Minibinder mutations against a putative Campylobacter phage repressor

The target is a putative phage repressor protein from Campylobacter, or possibly one domain of it: MPKIDVILDRIYKKLDIKGDADFCKRYDIKPNTLSNWKARNSIPYDKIFEIMKAEKLSLDYIFLGKDISDTQIVKQKGYYITALSHSASAGTSSMVDDVEVYETDKKIFIPETFFRTQMDEKRLRMIQVVGDSMLPKLHSGDWVVLDINDKFLGDGLYVINYNNILMVKMLQFKPSGNIFIKSLNAEYDSYEVESDSQEIFYIVGRVIKTIT

The starting design is a minibinder of 63 residues: DEYEILLLLATQMGFLAVEDEREKHGKPSKRTVRRIFRRAFKLLNDGDEDAMQVAFRFYLQQQ

In silico complex, binder last:
């Protein structure tokens, strides 16, 4: 972590600020407050990021000293993942690779190191777990990340559409050709679906990560 | 777009601020980490509690 003096010098250079007095006047900071930051080598993150937001300054430049465009780092280090709603009443119906989902306006940024392989951002979605049907593995308020695909890709956790509601379930293929739709909480009913039935549910995507 | 830039800044501010806390005062408590992320996400107009919680929990899982 660089010293506060280095951070301020980079801000001053980028914004053509002539010195501490100019900086304090521009951002309504008491000179004594600035002196205290320097004396203690204390980084006022809230204030620094407030300035960086207002002036659209690059985090990589200000904190790491990298001479990169102010906006280029946004897409190079991770994924912007749209959050889904459980129903059309709480979101907007849209098609992702011919799979219907209900999208909110909320996005979540997740660094690429969270995933073991390269992901396709256009197919990544998140949904919040509601209720206790997946206890003890998933609690209400937990999040799952899914890769949108309507195909059965093996036993595991999926987001499905059942009666126009998105939900997280365990899917298991049986040798009989049927698919079991299972809640991990034994107090909830499980469903059995014949492999040739299209009327009972849609696979929306496979759960690839959980955030508990 | 402007929201995406703010989301990235808030997330990275959280990571940097927690690591600075660790360097200066040792491993922070879960409560301290949450406070730092909540403060960082005030950069977004409404604070965006869901995005903050995801970023905060992601950080804890990577430790």
């Amino acid at each position: 972590m660089p010293k506060i003096d280095v951070i301020l010098d980079r801000i001053y250079k980028k914004l053509d600020i002539k010195g501490d007095a100019d900086f304090c006047k521009r951002y309504d900071i008491k000179p004594n407050t600035l002196s205290n930051w320097k004396a203690r080598n204390s980084i006022p993150y809230d204030k620094i990021f407030e300035i960086m937001k207002a002036e659209k300054l690059s985090l990589d430049y200000i904190f790491l000293g990298k001479d990169i465009s102010d906006t280029q780092i946004v897409k190079q280090k991770g994924y912007y993942i749209t959050a889904l709603s459980h129903s059309a009443s709480a979101g907007t119906s849209s098609m992702v690779d011919d799979v219907e989902v209900y999208e909110t306006d909320k996005k979540i940024f997740i660094p690429e190191t969270f995933f073991r392989t390269q992901m396709d951002e256009k197919r990544l979605r998140m949904i919040q777990v509601v209720g206790d049907s997946m206890l003890p593995k998933l609690h209400s308020g937990d999040w799952v990340v899914l890769d949108i695909n309507d195909k059965f890709l093996g036993d595991g956790l999926y987001v499905i559409n059942y009666n126009n509601i998105l939900m997280v379930k365990m899917l298991q293929f049986k040798p009989s050709g049927n698919i079991f739709i299972k809640s991990l909480n034994a107090e909830y009913d499980s469903y059995e679906v014949e492999s040739d039935s299209q009327e009972i549910f849609y696979i929306v995507g496979r759960v690839i990560k959980t955030i508990t | 777009d402007e929201y995406e830039i703010l989301l990235l800044l808030a997330t990275q501010m959280g990571f940097l601020a927690v690591e600075d806390e660790r360097e200066k005062h040792g491993k922070p408590s879960k409560r301290t980490v949450r406070r730092i992320f909540r403060r960082a996400f005030k950069l977004l107009n409404d604070g965006d509690e869901d995005a903050m919680q995801v970023a905060f929990r992601f950080y804890l899982q990577q430790q």

The site centres on the target's strands. Binder helix 1 lies against target Tyr80, Lys107, Phe109 and Pro111. Binder helix 3 covers a hydrophobic patch that includes target Ile108, Phe114, Met126, Trp143 and Ile211, with salt bridges to target Lys106 and Asp142.

All structures and outcomes here are predictions from models, and none has been checked by experiment. Each design is made from the baseline, meaning the best design so far, and only mutations that improve on it are kept.

1. Is predicted binding better after L43W, or not? Not better; it is about the same. Leu43, on binder helix 2, only grazes target Phe49 and Lys53. The tryptophan design cannot be placed reliably on the target, so what the larger ring touches is unclear.

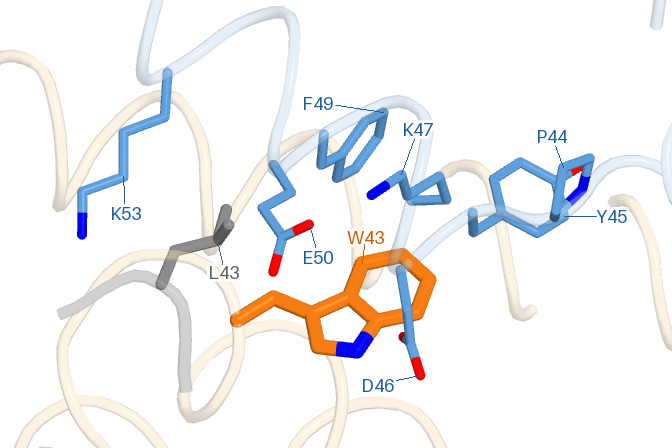
L43W is laid onto the earlier pose near target Phe49 and Lys53, with the old side chain gray, the new one orange and target residues blue. Throughout, dashed lines are the polar contacts of just the one model drawn; a bond that most other predictions lack is treated as absent in the text.

2. Is the F58V design predicted to bind better, worse or the same as the baseline? Far better, and it becomes the baseline. On binder helix 3, Phe58 rests against target Pro111 and Phe114, whereas Val58 meets Ile110, Phe114 and Ile211. Binder Val54 also gains target Ile110, and binder Gln61 gains target Phe114. The compact side chain probably lets the helix settle more closely onto the hydrophobic patch.

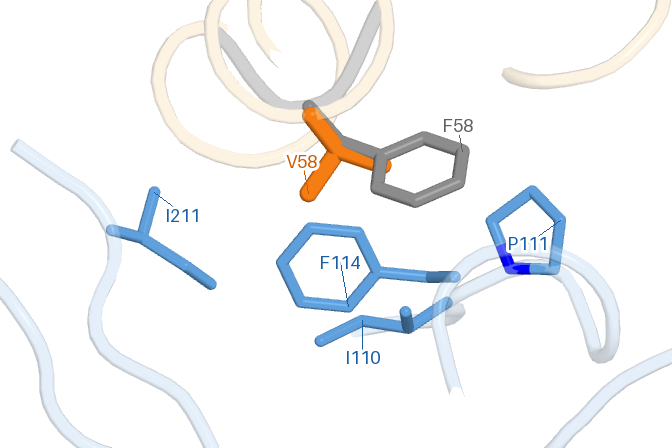
F58V is shown with target Ile110, Pro111, Phe114 and Ile211.

3. Does the design with E23D and L44F outperform the baseline in modelled binding? No, it underperforms badly. Binder Glu23 hydrogen-bonds to the backbone of target Met1, while the shorter Asp23 has no lasting partner. Binder position 44 moves from target Phe49 to Lys107 and Ile108 as the binder adopts a different pose. Neither mutation can be blamed alone.

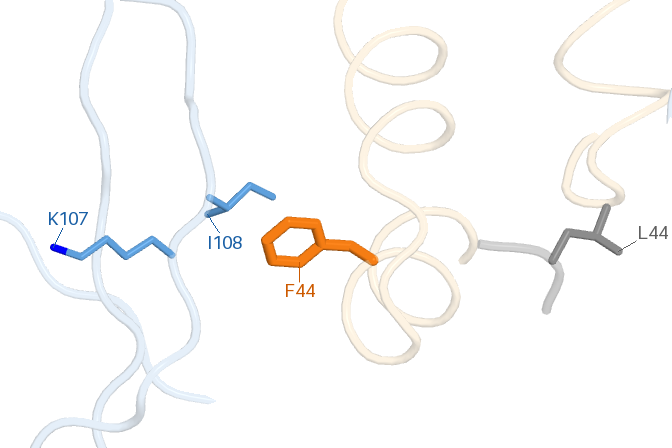
L44F is shown by target Lys107 and Ile108, with the old binder laid onto the new pose.

4. Is computed binding better after Y3R, or not? Not better; essentially unchanged. Tyr3, on binder helix 1, lies against target Lys107 and hydrogen-bonds to its backbone. Arg3 bonds to the backbone of target Asp105 instead, apparently an even trade.

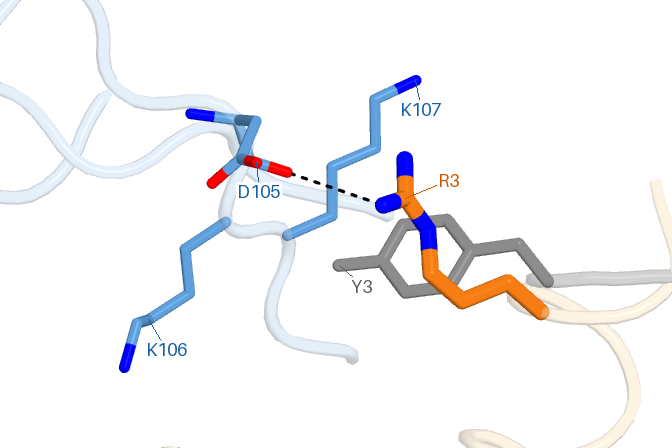
Y3R is shown with target Asp105, Lys106 and Lys107.

5. Is R57V better, worse or the same for predicted binding? Worse. Arg57, on binder helix 3, forms a salt bridge with target Asp142 and leans on Ile211. Valine keeps the hydrophobic contact but cannot pair with the acid, and binder Gln61 and Gln62 lose hydrogen bonds to the target backbone. These polar losses probably explain the decline.

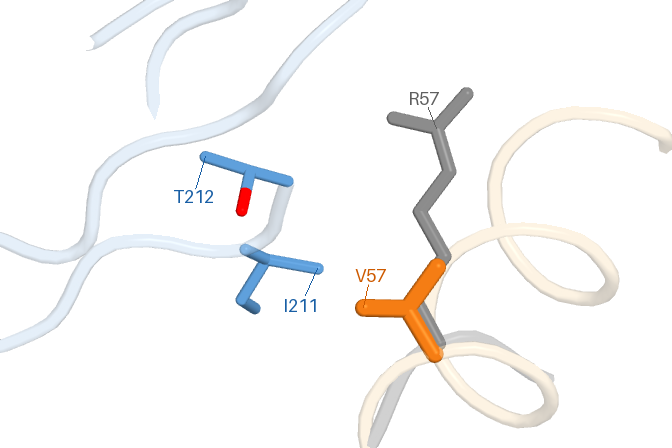
R57V is shown by target Ile211 and Thr212, with the old binder laid onto the new pose.

6. Is the design with T11G and M13F expected to outperform the baseline at binding? No, it falls far short. On binder helix 1, Gly11 loses threonine's contact with target Phe109, and position 13 switches from target Phe49 to Met1 and Phe63. Glycine may also destabilize the helix, though the two effects cannot be separated.

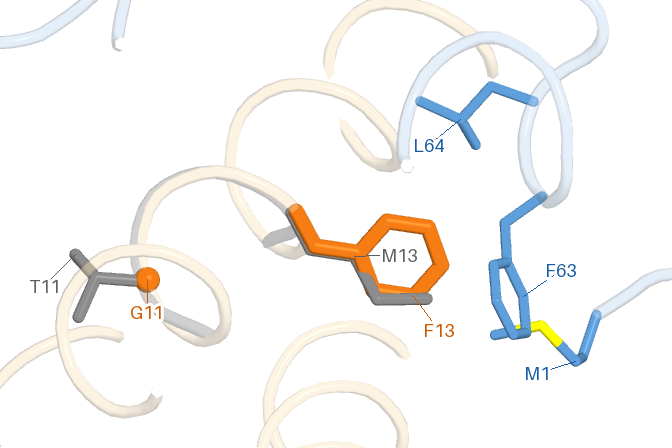
M13F and T11G are shown with target Met1, Phe63 and Leu64, the old binder laid onto the new pose.

7. Is modelled binding better after I5E, or not? Better, yes, and I5E joins F58V in the baseline. Neither Ile5 nor Glu5, on binder helix 1, holds a steady contact with the target in this comparison, so direct contacts do not explain the gain. Glutamate may simply suit an exposed position near the start of a helix.

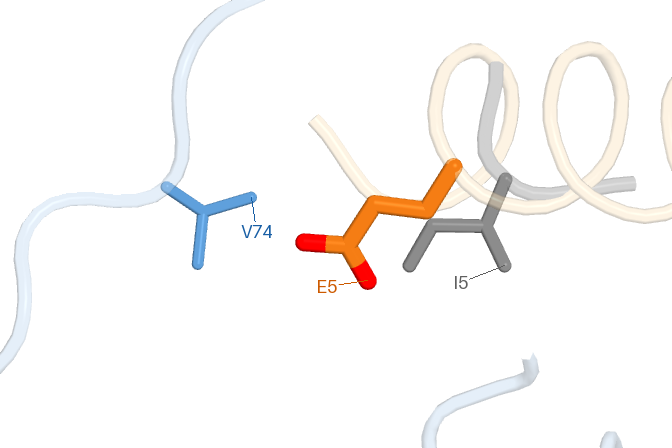
I5E is shown with target Val74.

8. Is the L8E design predicted to bind better, worse or the same? Worse. Binder Leu8 sits against target Phe109. Glu8 keeps that contact and adds a hydrogen bond to target Tyr80, but binder Leu7, Leu9 and Gln12 lose contacts. Placing a charge among aromatic rings probably costs more than the new bond returns.

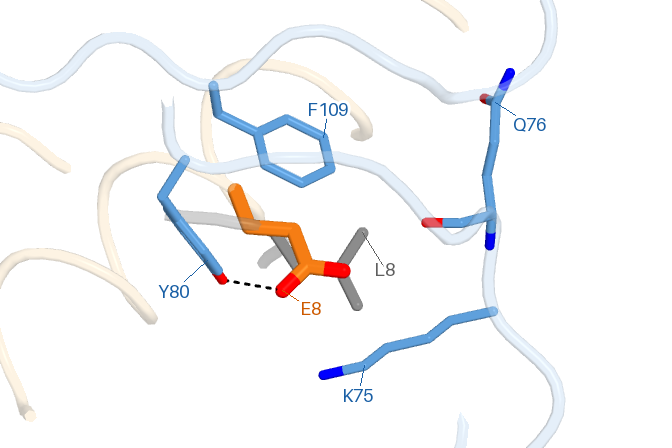
L8E is shown with target Lys75, Gln76, Tyr80 and Phe109.

9. Does the design with Q12I and D20L outperform the baseline in computed binding? No, it underperforms. Binder Ile12 keeps glutamine's contact with target Leu59 and adds Gln76. Binder Leu20 stays on target Met1 but loses aspartate's packing and hydrogen bond with Tyr45. Both mutations replace a polar group with a hydrophobic one, and either could be responsible.

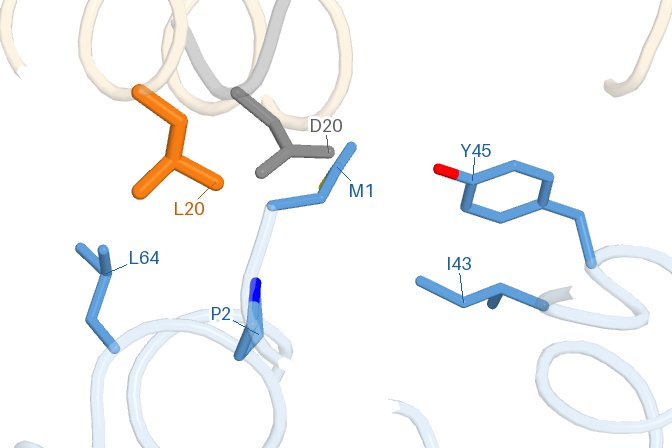
D20L is shown with target Met1, Pro2, Ile43, Tyr45 and Leu64.

10. Is predicted binding better after T11I, or not? It is far worse. Binder position 11 touches target Phe109 either way, so the contacts do not account for the drop. Isoleucine may be too bulky for this spot against the strand, or threonine's hydroxyl may matter.

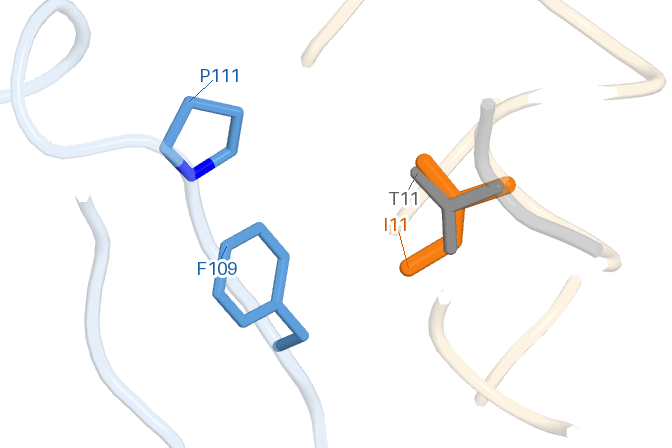
T11I is shown with target Phe109 and Pro111.

11. Is D20E better, worse or the same for modelled binding? About the same. Binder Asp20 contacts target Met1 and hydrogen-bonds to Tyr45, while the longer Glu20 only brushes Met1. The pose shifts, and new contacts from binder Leu8 and Gln12 to target Gln76 may offset the loss.

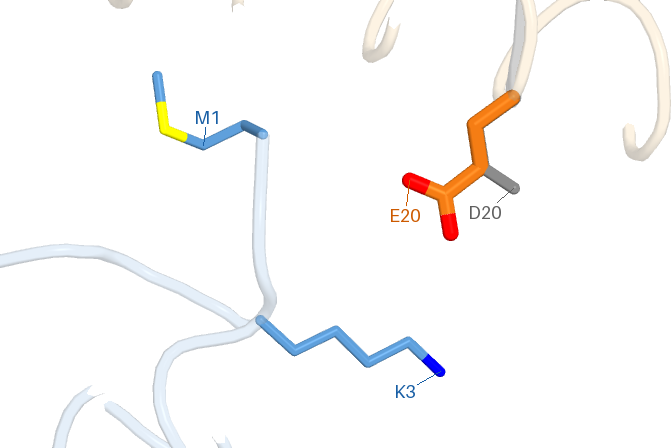
D20E is shown by target Met1 and Lys3, with the old binder laid onto the new pose.

12. Is the design with F15M and V58M predicted to outperform the baseline at binding? No, it does worse. Binder Phe15 lies on target Pro111, a contact that Met15 gives up. Binder Met58 keeps target Phe114 and gains Ile110 and Pro111, but loses valine's contact with Ile211. The cost could come from the missing ring, the longer side chain at 58, or both.

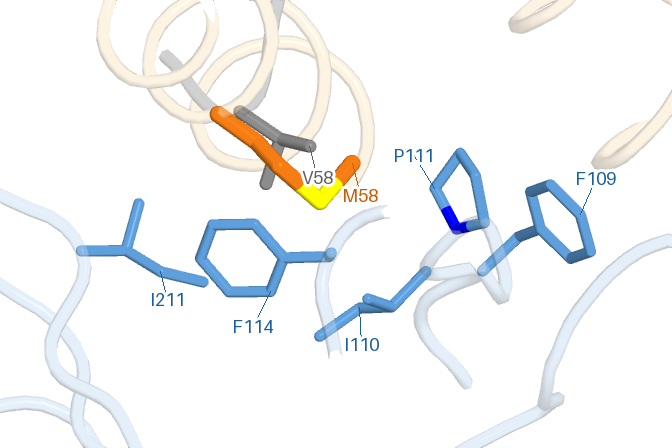
V58M is shown with target Ile110, Pro111, Phe114 and Ile211.

13. Is computed binding better after R39L, or not? Not better; much the same. Arg39, on binder helix 2, forms a salt bridge with target Asp46, whereas Leu39 only skims Asp46 and Phe49. That bridge seems to contribute little, perhaps because water competes for the charges.

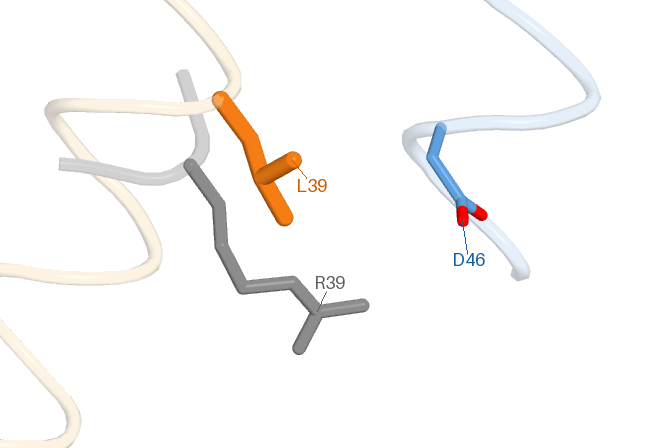
R39L is shown with target Asp46.

14. Is the design with L6R and K30R expected to bind better, worse or the same? Better, and both mutations enter the baseline. Binder Leu6 touches target Lys53, while Arg6 has no regular partner. Binder Arg30 just reaches target Thr212, where Lys30 has no steady contact. Binder Tyr3 and Leu7 also regain contact with target Lys107, so the benefit may be indirect, and neither mutation earns sole credit.

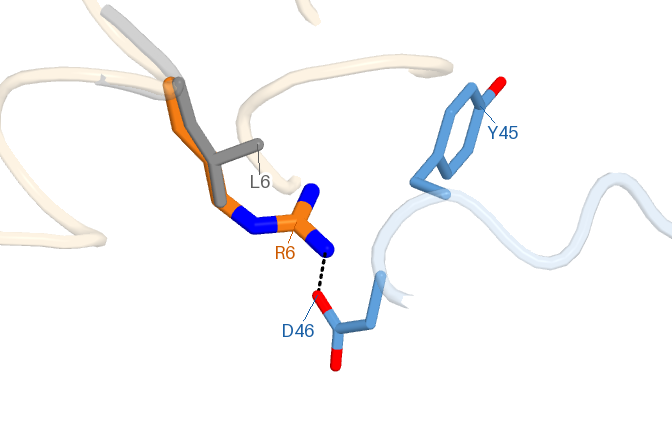
L6R is shown by target Tyr45 and Asp46, with the old binder laid onto the new pose.

15. Does the R6Q design outperform the baseline in predicted binding? No, they perform alike. Binder Arg6 makes no steady contact, and Gln6 only grazes target Lys53. A positive charge appears unnecessary here.

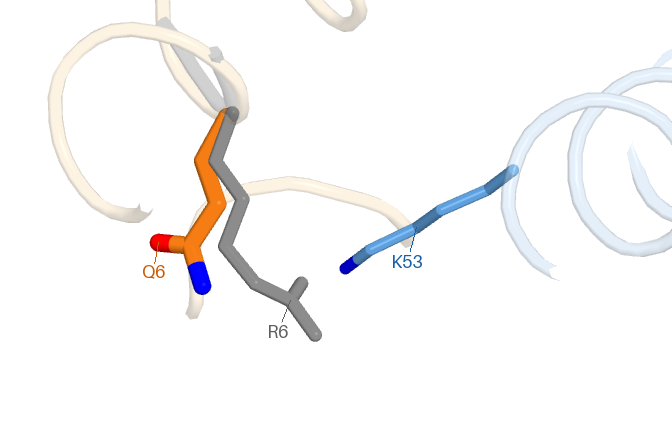
R6Q is shown by target Lys53, with the old binder laid onto the new pose.

16. Is modelled binding better after L43R, or not? Not better; about unchanged. Binder Leu43 has no consistent contact in this baseline, and Arg43 reaches target Met1. Since tryptophan also makes little difference, the position seems peripheral.

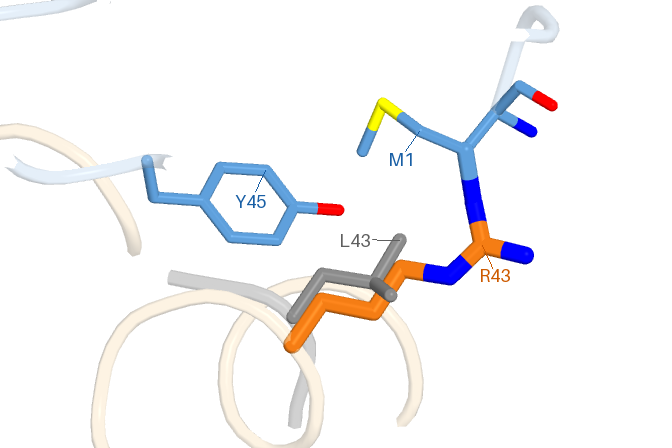
L43R is shown with target Met1 and Tyr45.

17. Is L16V better, worse or the same for computed binding? Roughly the same. Leu16, on binder helix 1, lightly touches target Leu59 and Leu64, while Val16 rests on Met1 and Phe63. This hydrophobic surface seems to accept either side chain.

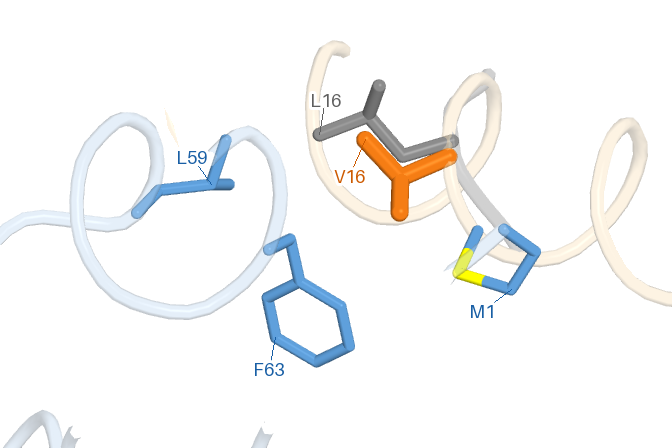
L16V is shown by target Met1, Leu59 and Phe63, with the old binder laid onto the new pose.

18. Does the V54L design outperform the baseline in predicted binding? No, it underperforms by a wide margin. Val54, on binder helix 3, nestles among target Ile108, Ile110, Met126, Trp143 and Ile211. Leu54 loses Ile110, and binder Asp50 comes away from target Trp143. The pocket probably fits valine too closely to take a longer, differently branched side chain.

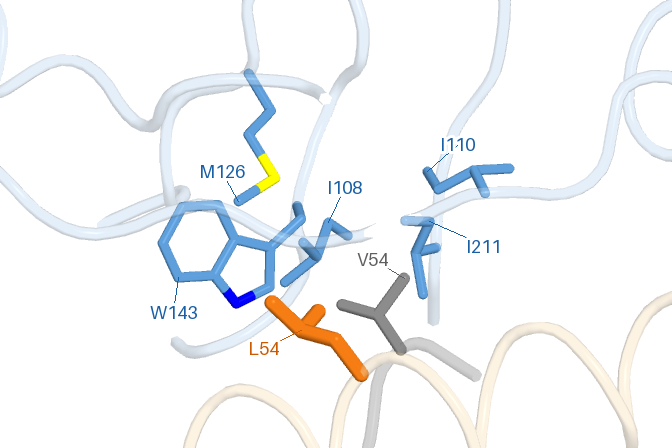
V54L is shown with target Ile108, Ile110, Met126, Trp143 and Ile211.

The best design overall carries I5E, L6R, K30R and F58V, and is predicted to bind far better than the start: DEYEERLLLATQMGFLAVEDEREKHGKPSRRTVRRIFRRAFKLLNDGDEDAMQVAFRVYLQQQ

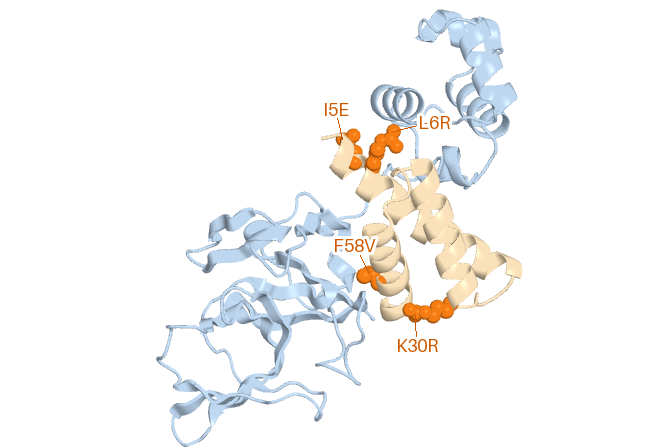
The final complex has the target in pale blue, the binder in pale orange and the side chains that differ from the start as orange spheres.

The predictions favor a binder whose helix 3 sets compact hydrophobic side chains into the patch around target Ile110 and Ile211, with valine the best residue tried at both 54 and 58. Polar contacts border this patch. Binder Arg57 pairs with target Asp142, binder Asp50 pairs with target Lys106, and binder Gln61 and Gln62 hydrogen-bond to the target backbone, though of these only Arg57 is varied.

On binder helix 1, they favor Leu8 and the small Thr11 against target Phe109, and less certainly an aromatic ring at 15 against target Pro111. Binder Tyr3, Glu4 and Leu7 extend the interface over target Tyr80 and Lys107. Binder positions 5 and 6 can be polar, and 39 and 43 tolerate change. The changes to avoid are added bulk at binder positions 11, 54 or 58, a negative charge at 8, and loss of the salt bridge at 57.